# A two-helix minibinder against deazaflavin-dependent nitroreductase

The starting design was a 64-residue minibinder that laid two helices against a largely helical surface of deazaflavin-dependent nitroreductase from Mycobacteriales. All structures were computer models, and every binding outcome was predicted from them rather than measured.

Target sequence: MLAWGSMDQESVDIPEHLRYRDGQYVFERFAGTAATTASLRTRQRFTRFLRAIHRPWFAVRMPDGVAELTTVTRKSGQPRSTLVRAYRDGQRACLMSIAGEHALWLKNIRADPHITLRFRGTTLSGAARDPRDDEERRAIADAFCQTHPFDYMENMFHRRGLPNRQKIVELHKAWLDGGTALILEAD

Starting binder sequence: DKKEKEKEFRKLMEQFAKAFDKFIDEFEELKKSGKGNKKKDKKFLIIFIIFINIKYLLYYFFFR

The predicted pose of the binder on its target:
């Protein structure tokens, strides 16, 4: 059996400047600027802005590493959809919040764990949960460190300089460390 | 064919990354120097949106 990728993600250390806590992520290229001290509201407004620009493109074709998540809103009970970083492996998937527990969709999941993830060509529904042990946490890391072409495009947006596999893996591991990842078991 | 498309895409993303880095650096220098104003902030936002759309145009050109 061939190993996934030429560089095992376990061997890649997270640079200290990429580490963050409590979902307080700041893009590397904006470190040391006013964005470093931006309020949660400002970061949420920026995220909504980016989503509005991205949504038409993803409607054409969902990239590898992105899915449309549908949750039940905790206040109204109505469905709400958003785009998330997610990977599928058969009837199982993982999804991740860079902002950790601050993400509204994650708060919805904490109240009602039944979700739908729409990938390109496949939709899964079921209950989302935290990873149970280190084996599941490793599987999530392996999935998020696959480095598809979409990851190269997005890495240059987050990090300075030329994108490469090591920089992508460093960033995604930092997201998993500072954010929150969940597993979906399909019904 | 697919391998060749990925190689060409990565090459273009490298050129894009250099241009984006330069664009961001110029804006941050304007802010630090105090030479920024609301007109320049709006220009920055427009160019920023253009960069985002260009990167998606490139992505979907190669991976449609």
């Amino acid at each position: 059996m061939l190993a996934w990728g030429s560089m095992d993600q376990e061997s890649v250390d997270i640079p200290e400047h990429l580490r963050y806590r409590d979902g307080q992520y700041v893009f590397e290229r904006f470190a040391g600027t006013a964005a470093t001290t931006a309020s949660l509201r400002t970061r949420q407004r920026f995220t909504r802005f980016l989503r509005a620009i991205h949504r038409p493109w993803f409607a054409v074709r969902m990239p590898d590493g992105v899915a449309e998540l549908t949750t039940v809103t905790r206040k109204s009970g109505q469905p709400r959809s958003t785009l998330v970083r997610a990977y599928r492996d058969g009837q199982r998937a993982c999804l991740m919040s860079i902002a950790g527990e601050h993400a509204l969709w994650l708060k919805n999941i904490r109240a009602d764990p039944h979700i739908t993830l729409r990938f390109r060509g496949t939709t899964l529904s079921g209950a989302a949960r935290d990873p149970r042990d280190d084996e599941e946490r490793r599987a999530i890391a392996d999935a998020f460190c696959q480095t598809h072409p979409f990851d190269y495009m997005e890495n240059m947006f987050h990090r300075r300089g030329l994108p490469n596999r090591q920089k992508i893996v460093e960033l995604h591991k930092a997201w998993l460390d500072g954010g929150t990842a969940l597993i979906l078991e399909a019904d | 064919d697919k391998k060749e498309k990925e190689k060409e895409f990565r090459k273009l993303m490298e050129q894009f990354a250099k241009a984006f880095d330069k664009f961001i650096d110029e804006f941050e220098e304007l802010k630090k120097s105090g030479k920024g104003n609301k007109k320049k902030d709006k220009k920055f936002l427009i160019i920023f949106i253009i960069f985002i759309n260009i990167k998606y145009l490139l992505y979907y050109f190669f991976f449609r």

The binder's first helix ran along target Tyr152, Met153, Met156 and Phe157, and its acidic Asp21 and Asp25 paired with target Arg29 and Arg160. The second helix reached from target Phe49 past Trp57 to Pro149, mostly through aliphatic and aromatic side chains. Below, target residues are marked as such, and all others belong to the binder.

1. The K55R+Y56G variant was predicted to lose affinity for the target. Lys55 had formed a salt bridge with target Glu154, while Tyr56 had hydrogen-bonded to target His54 and Glu154 and rested against Trp57, Phe58 and Met153 of the target. The candidate could not be placed reliably. Glycine removes the ring and tends to destabilize helices, making it a plausible cause, but neither mutation was tested alone.

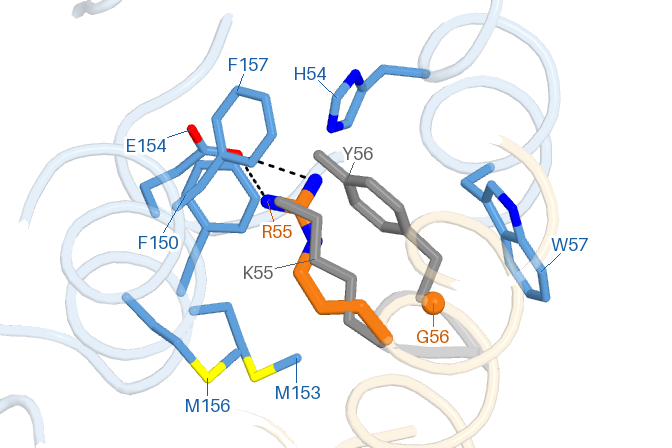
K55R+Y56G near target His54, Trp57, Met153 and Glu154, with old side chains gray, new ones orange and target residues blue. Dashes in these pictures mark polar contacts in a single prediction; the text goes by what most predictions agree on, which may be fewer bonds.

2. Where I24M+K55M was made, the binder's predicted affinity climbed. Ile24 had touched target Phe30, and Met24 reached target Arg29 as well. Met55 gave up the salt bridge but kept contact with target Met153 and Met156 and added target Phe157. An uncharged, flexible chain may have suited this oily patch better than lysine, although the credit belonged to the pair. Both mutations were carried forward.

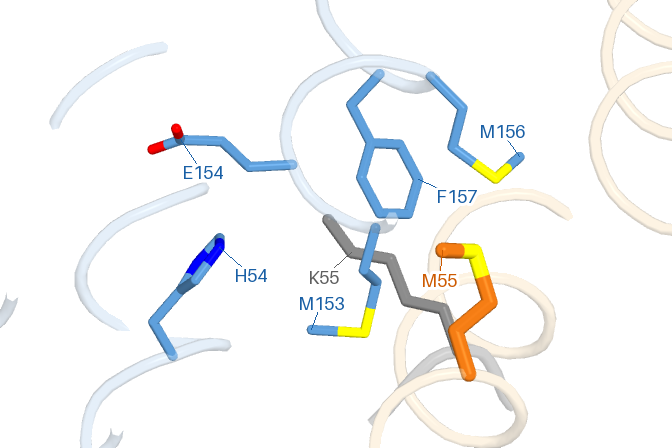
K55M beside target Met153, Glu154, Met156 and Phe157.

3. Given F20E, the binder was expected to bind far worse. Phe20 had lain against target Arg29, Met156 and Phe157, and with glutamate the model found no dependable binding position. Despite the nearby arginine, a carboxylate was probably a poor substitute for a ring covering two nonpolar side chains.

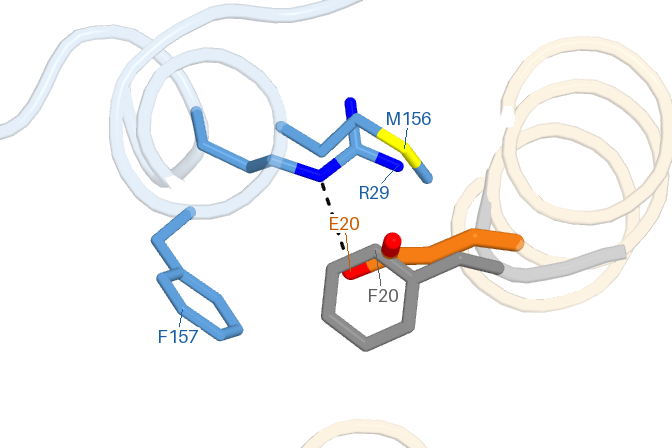
F20E beside target Arg29, Met156 and Phe157.

4. The F63L variant lost affinity in the prediction. Leu63 still touched target Pro149, as Phe63 had, but the backbone hydrogen bond to target Arg61 disappeared, and Phe9 lost contact with target Met153. Since leucine has the same backbone groups, the larger ring may have helped position the end of the helix.

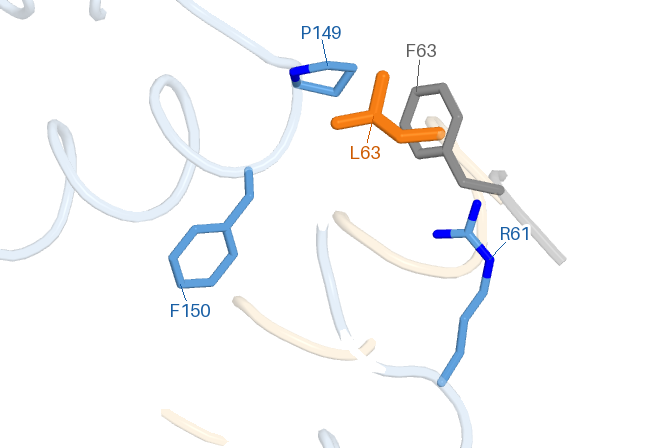
F63L near target Arg61, Pro149 and Phe150.

5. With N53V+Y56M, computed affinity fell steeply. Asn53 had hydrogen-bonded to target Trp57, and Tyr56 had bonded to target His54 while nestling among target Trp57, Phe58, Phe150 and Met153. No trustworthy arrangement of the complex emerged. Both polar groups and an aromatic ring were removed together, so the cause was unresolved, though both candidates lacking Tyr56 had fared poorly.

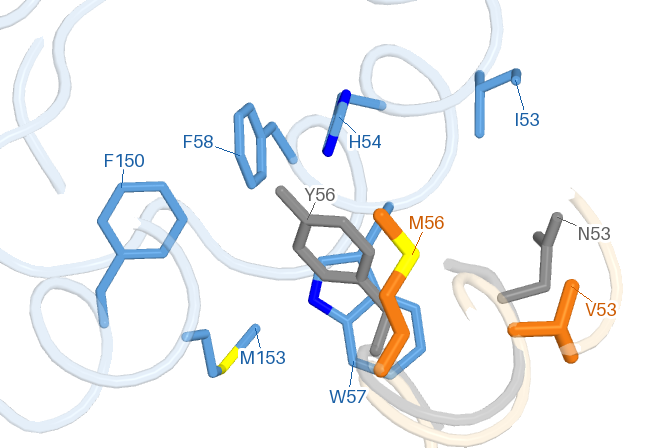
N53V+Y56M among target His54, Trp57, Phe58, Phe150 and Met153.

6. Given D21N, the binder was predicted to bind better. Asp21 had formed a salt bridge with target Arg29 and a hydrogen bond to the backbone of target Gly161. Asn21 hydrogen-bonded to both and also packed against that glycine. Asp25 switched from target Arg160 to target Arg29, which Glu28 also engaged. A neutral amide may have relieved the crowding of negative charge while leaving the arginine well partnered. D21N joined the best design so far.

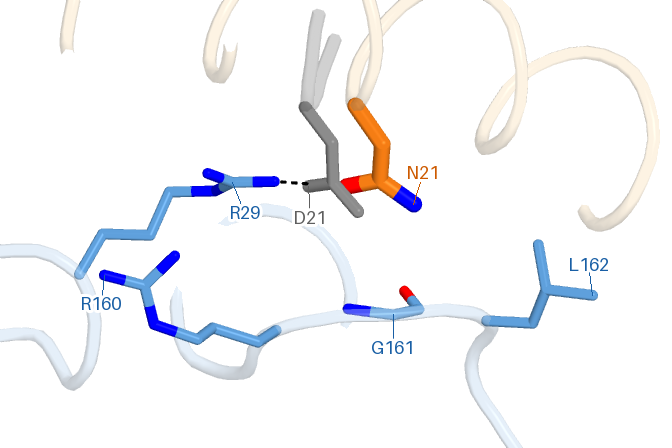
D21N near target Arg29, Arg160 and Gly161.

7. The E14P+N21T variant was predicted to lose much of its affinity. Pro14, like Glu14, only grazed target Leu162. Thr21 lost the hydrogen bonds that asparagine had made to target Arg29 and Gly161, and Lys32 came near the like-charged target Arg160. Threonine's shorter reach could have been responsible, as could proline's tendency to disrupt a helix.

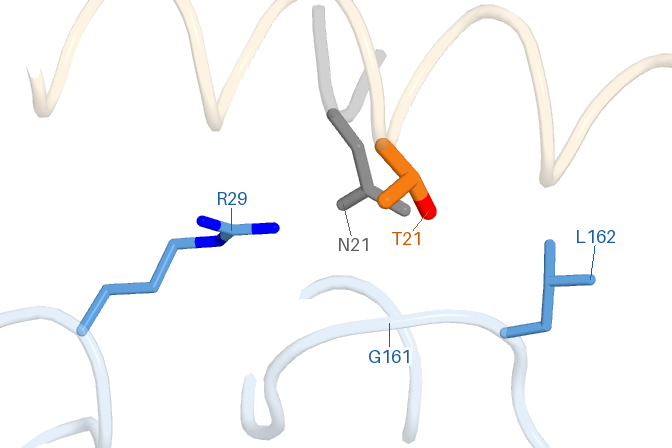
N21T near target Arg29, Gly161 and Leu162.

8. Where F20S was made, modelled affinity dropped sharply. Phe20 had covered target Met156 and Phe157, whereas Ser20 scarcely reached the methionine. Because serine is uncharged, this suggested that losing nonpolar bulk was damaging in itself, whatever the charge had added in F20E.

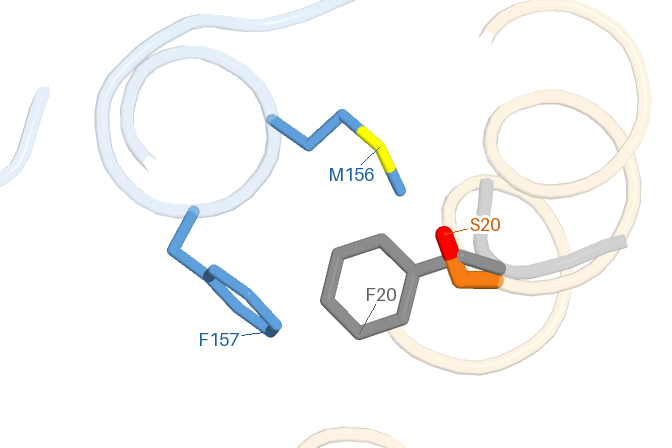
F20S beside target Met156 and Phe157.

9. Given E14F+D25Y, the binder was expected to bind worse. Phe14 made fuller contact with target Leu162 than glutamate had. Tyr25, however, found no lasting partner in place of the salt bridge to target Arg29, and Phe9 lost target Met153. The added nonpolar contact did not yield a net gain, and this candidate alone could not show which mutation was costly.

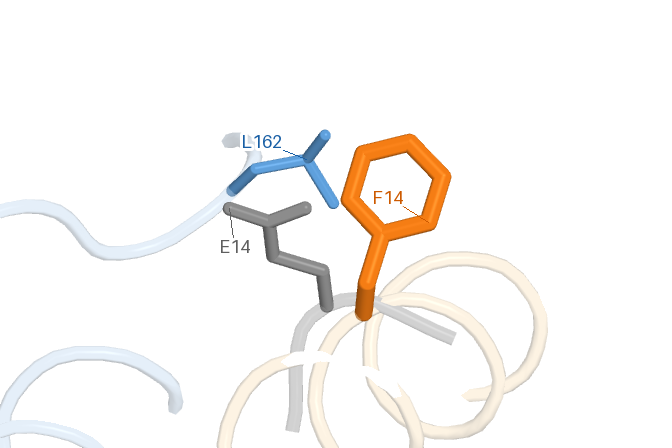
E14F beside target Leu162.

10. The F20W variant was predicted to keep roughly the affinity of the best design so far. Trp20 preserved the contacts with target Met156 and Phe157 and added a hydrogen bond to that methionine's backbone, while Phe48 traded target Phe157 for target Leu50. Either large aromatic side chain apparently supplied the coverage that glutamate and serine lacked. Phe20 was retained.

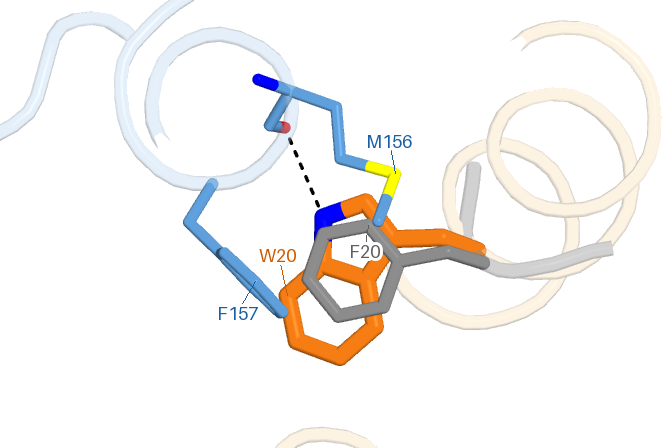
F20W beside target Met156 and Phe157.

11. Where D25Y was made alone, predicted affinity was essentially preserved, and the mutation was not adopted. The salt bridge to target Arg29 again vanished without a steady replacement from tyrosine, though Phe20 regained contact with that arginine. This ion pair thus seemed dispensable, which pointed to E14F, alone or in combination, as the liability in candidate 9.

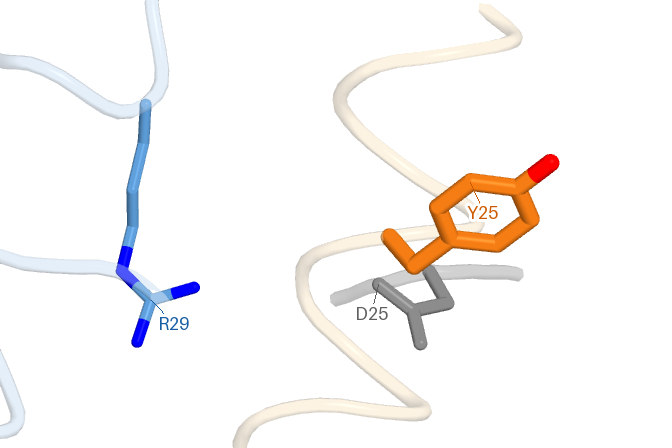
D25Y near target Arg29.

12. Given Y59N, the binder was predicted to bind far worse. Tyr59 had spanned target Pro63, Pro149, Phe150 and Met153, but Asn59 merely brushed target Pro149. On the other helix, Glu6 and Phe9 lost that proline and Arg10 lost target Tyr152. The ring probably filled a nonpolar hollow and helped seat both helices, which a short amide could not do.

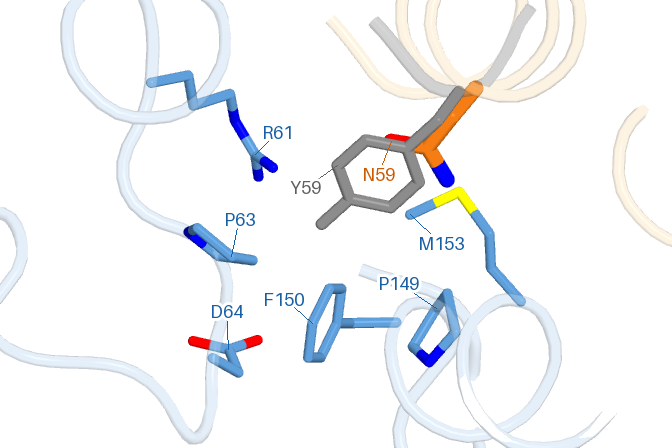
Y59N among target Pro63, Pro149, Phe150 and Met153.

13. The N53H variant held about the same computed affinity and was set aside. His53 stayed against target Trp57 without asparagine's hydrogen bond, and Tyr59 lost target Pro63. The bond appeared unnecessary, at least with histidine there. This made Y56M more suspect in candidate 5, without clearing valine.

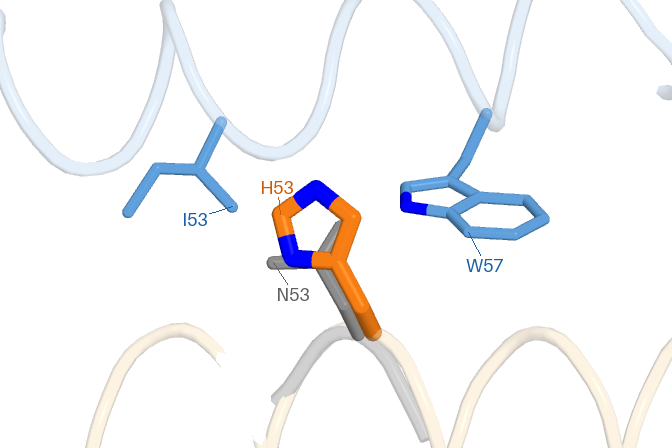
N53H beside target Ile53 and Trp57.

14. With R10E+E14Q, predicted affinity rose. Glu10 kept arginine's contact with target Tyr152 and added target Asn164. Where Glu14 had hardly met target Leu162, Gln14 packed against it and target Pro163, hydrogen-bonding to the proline's backbone. Glu6 moved from target Pro149 to form hydrogen bonds with target Thr147 and Tyr152. Glutamine can donate a bond to a backbone carbonyl, which charged glutamate cannot, and this may have helped. The mutations were not separated, and both entered the best design so far.

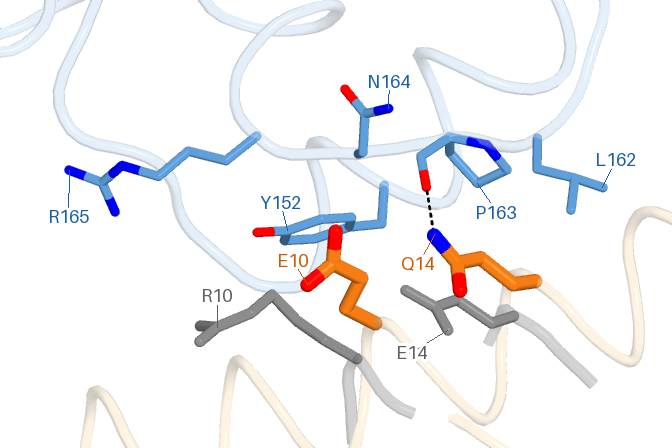
R10E+E14Q near target Tyr152, Leu162, Pro163 and Asn164.

15. Given N21D+E28A, the binder was expected to bind much worse. Asp21 restored its salt bridge to target Arg29 and kept the bond to target Gly161. Ala28 touched target Phe30 but surrendered glutamate's salt bridges to target Arg29 and Arg160, and Glu6 lost its hydrogen bonds. Candidate 6 had already favored asparagine over aspartate, so the decline could not be assigned to E28A alone.

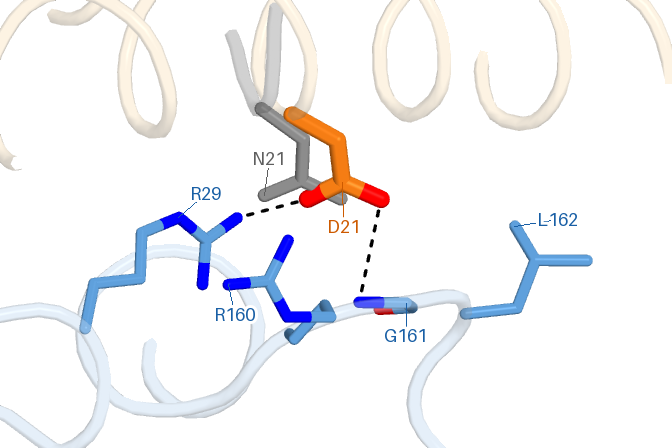
N21D near target Arg29, Arg160 and Gly161.

16. The D1S variant was predicted to match the affinity of the best design so far. Neither aspartate nor serine made lasting target contact from the binder's amino terminus, which probably explained the indifference. Asp1 stayed.

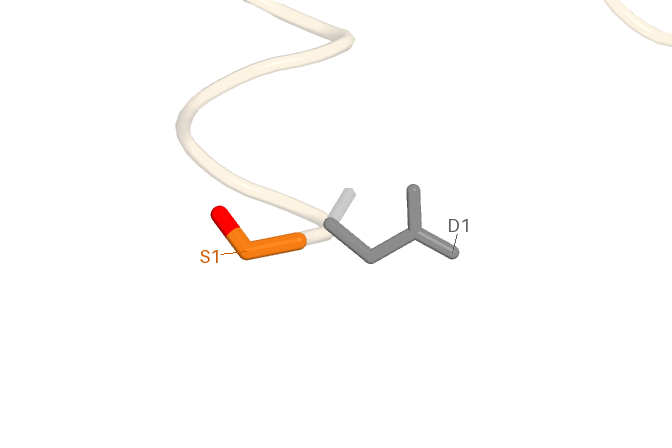
D1S, with no target residue close enough to be drawn.

17. Where M13L was made, modelled affinity slipped. Leu13 touched target Tyr152 and Met153 just as methionine had, so its own contacts did not explain the result. Glu6, however, lost its hydrogen bonds and returned to target Pro149. The branched side chain may have subtly altered how the first helix sat.

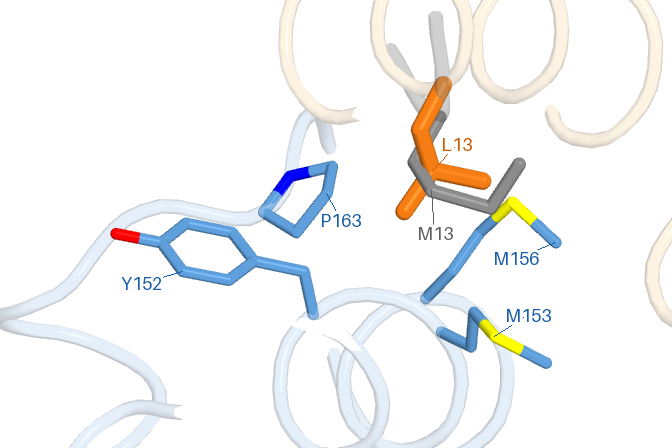
M13L near target Tyr152, Met153 and Met156.

18. Given E6M+I52V, the binder was predicted to bind about as well as before. Met6 exchanged hydrogen bonds to target Thr147 and Tyr152 for packing against target His148, Pro149 and Tyr152, and Glu10 gained a hydrogen bond to that tyrosine. Val52 kept isoleucine's contacts with target Ile53 and Phe157. The new interactions may have offset the lost ones, and neither mutation was kept.

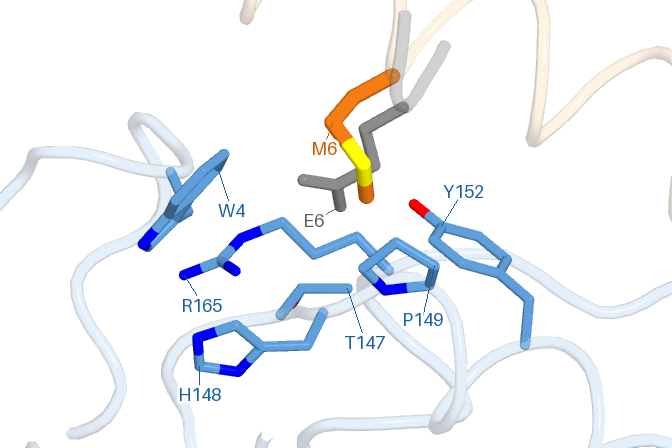
E6M near target Thr147, His148, Pro149 and Tyr152.

The best design overall was candidate 14, carrying R10E+E14Q+D21N+I24M+K55M. It was predicted to bind far better than the starting design, and its interface was modelled with confidence.

Final binder sequence: DKKEKEKEFEKLMQQFAKAFNKFMDEFEELKKSGKGNKKKDKKFLIIFIIFINIMYLLYYFFFR

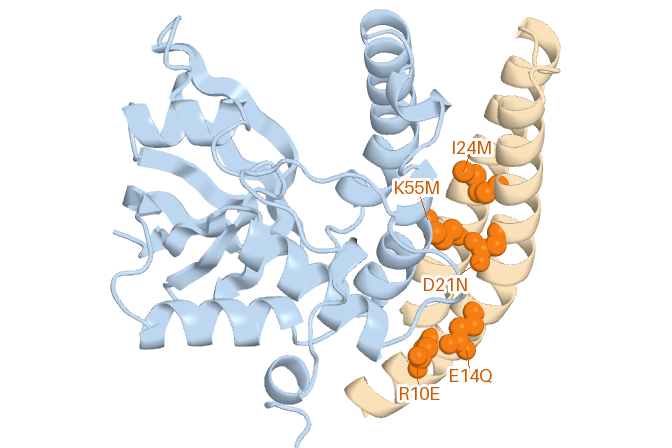
The final complex, with the target pale blue, the binder pale orange and the side chains that differ from the start as orange spheres.

Against this target, the predictions favored large aromatic side chains on the nonpolar surface. The clearest cases were phenylalanine or tryptophan at binder position 20, over target Met156 and Phe157, and Tyr59, against target Pro149 and Met153. Phe63 was preferred to leucine, and Tyr56 beside target Trp57 looked important, though it was only changed in pairs. Methionine outperformed leucine at position 13 and was favored jointly at 24 and 55.

Along the target's loop, the predictions favored neutral amides able to bond to its backbone: Asn21 at target Gly161 and, together with Glu10, Gln14 at target Pro163. Glu28 seemed worth keeping opposite the target's arginines, while positions 1, 25 and 53, and 6 and 52 as a pair, tolerated certain substitutions. The changes to avoid were small or charged replacements for the central rings and, less certainly, proline or glycine within the helices and phenylalanine at position 14.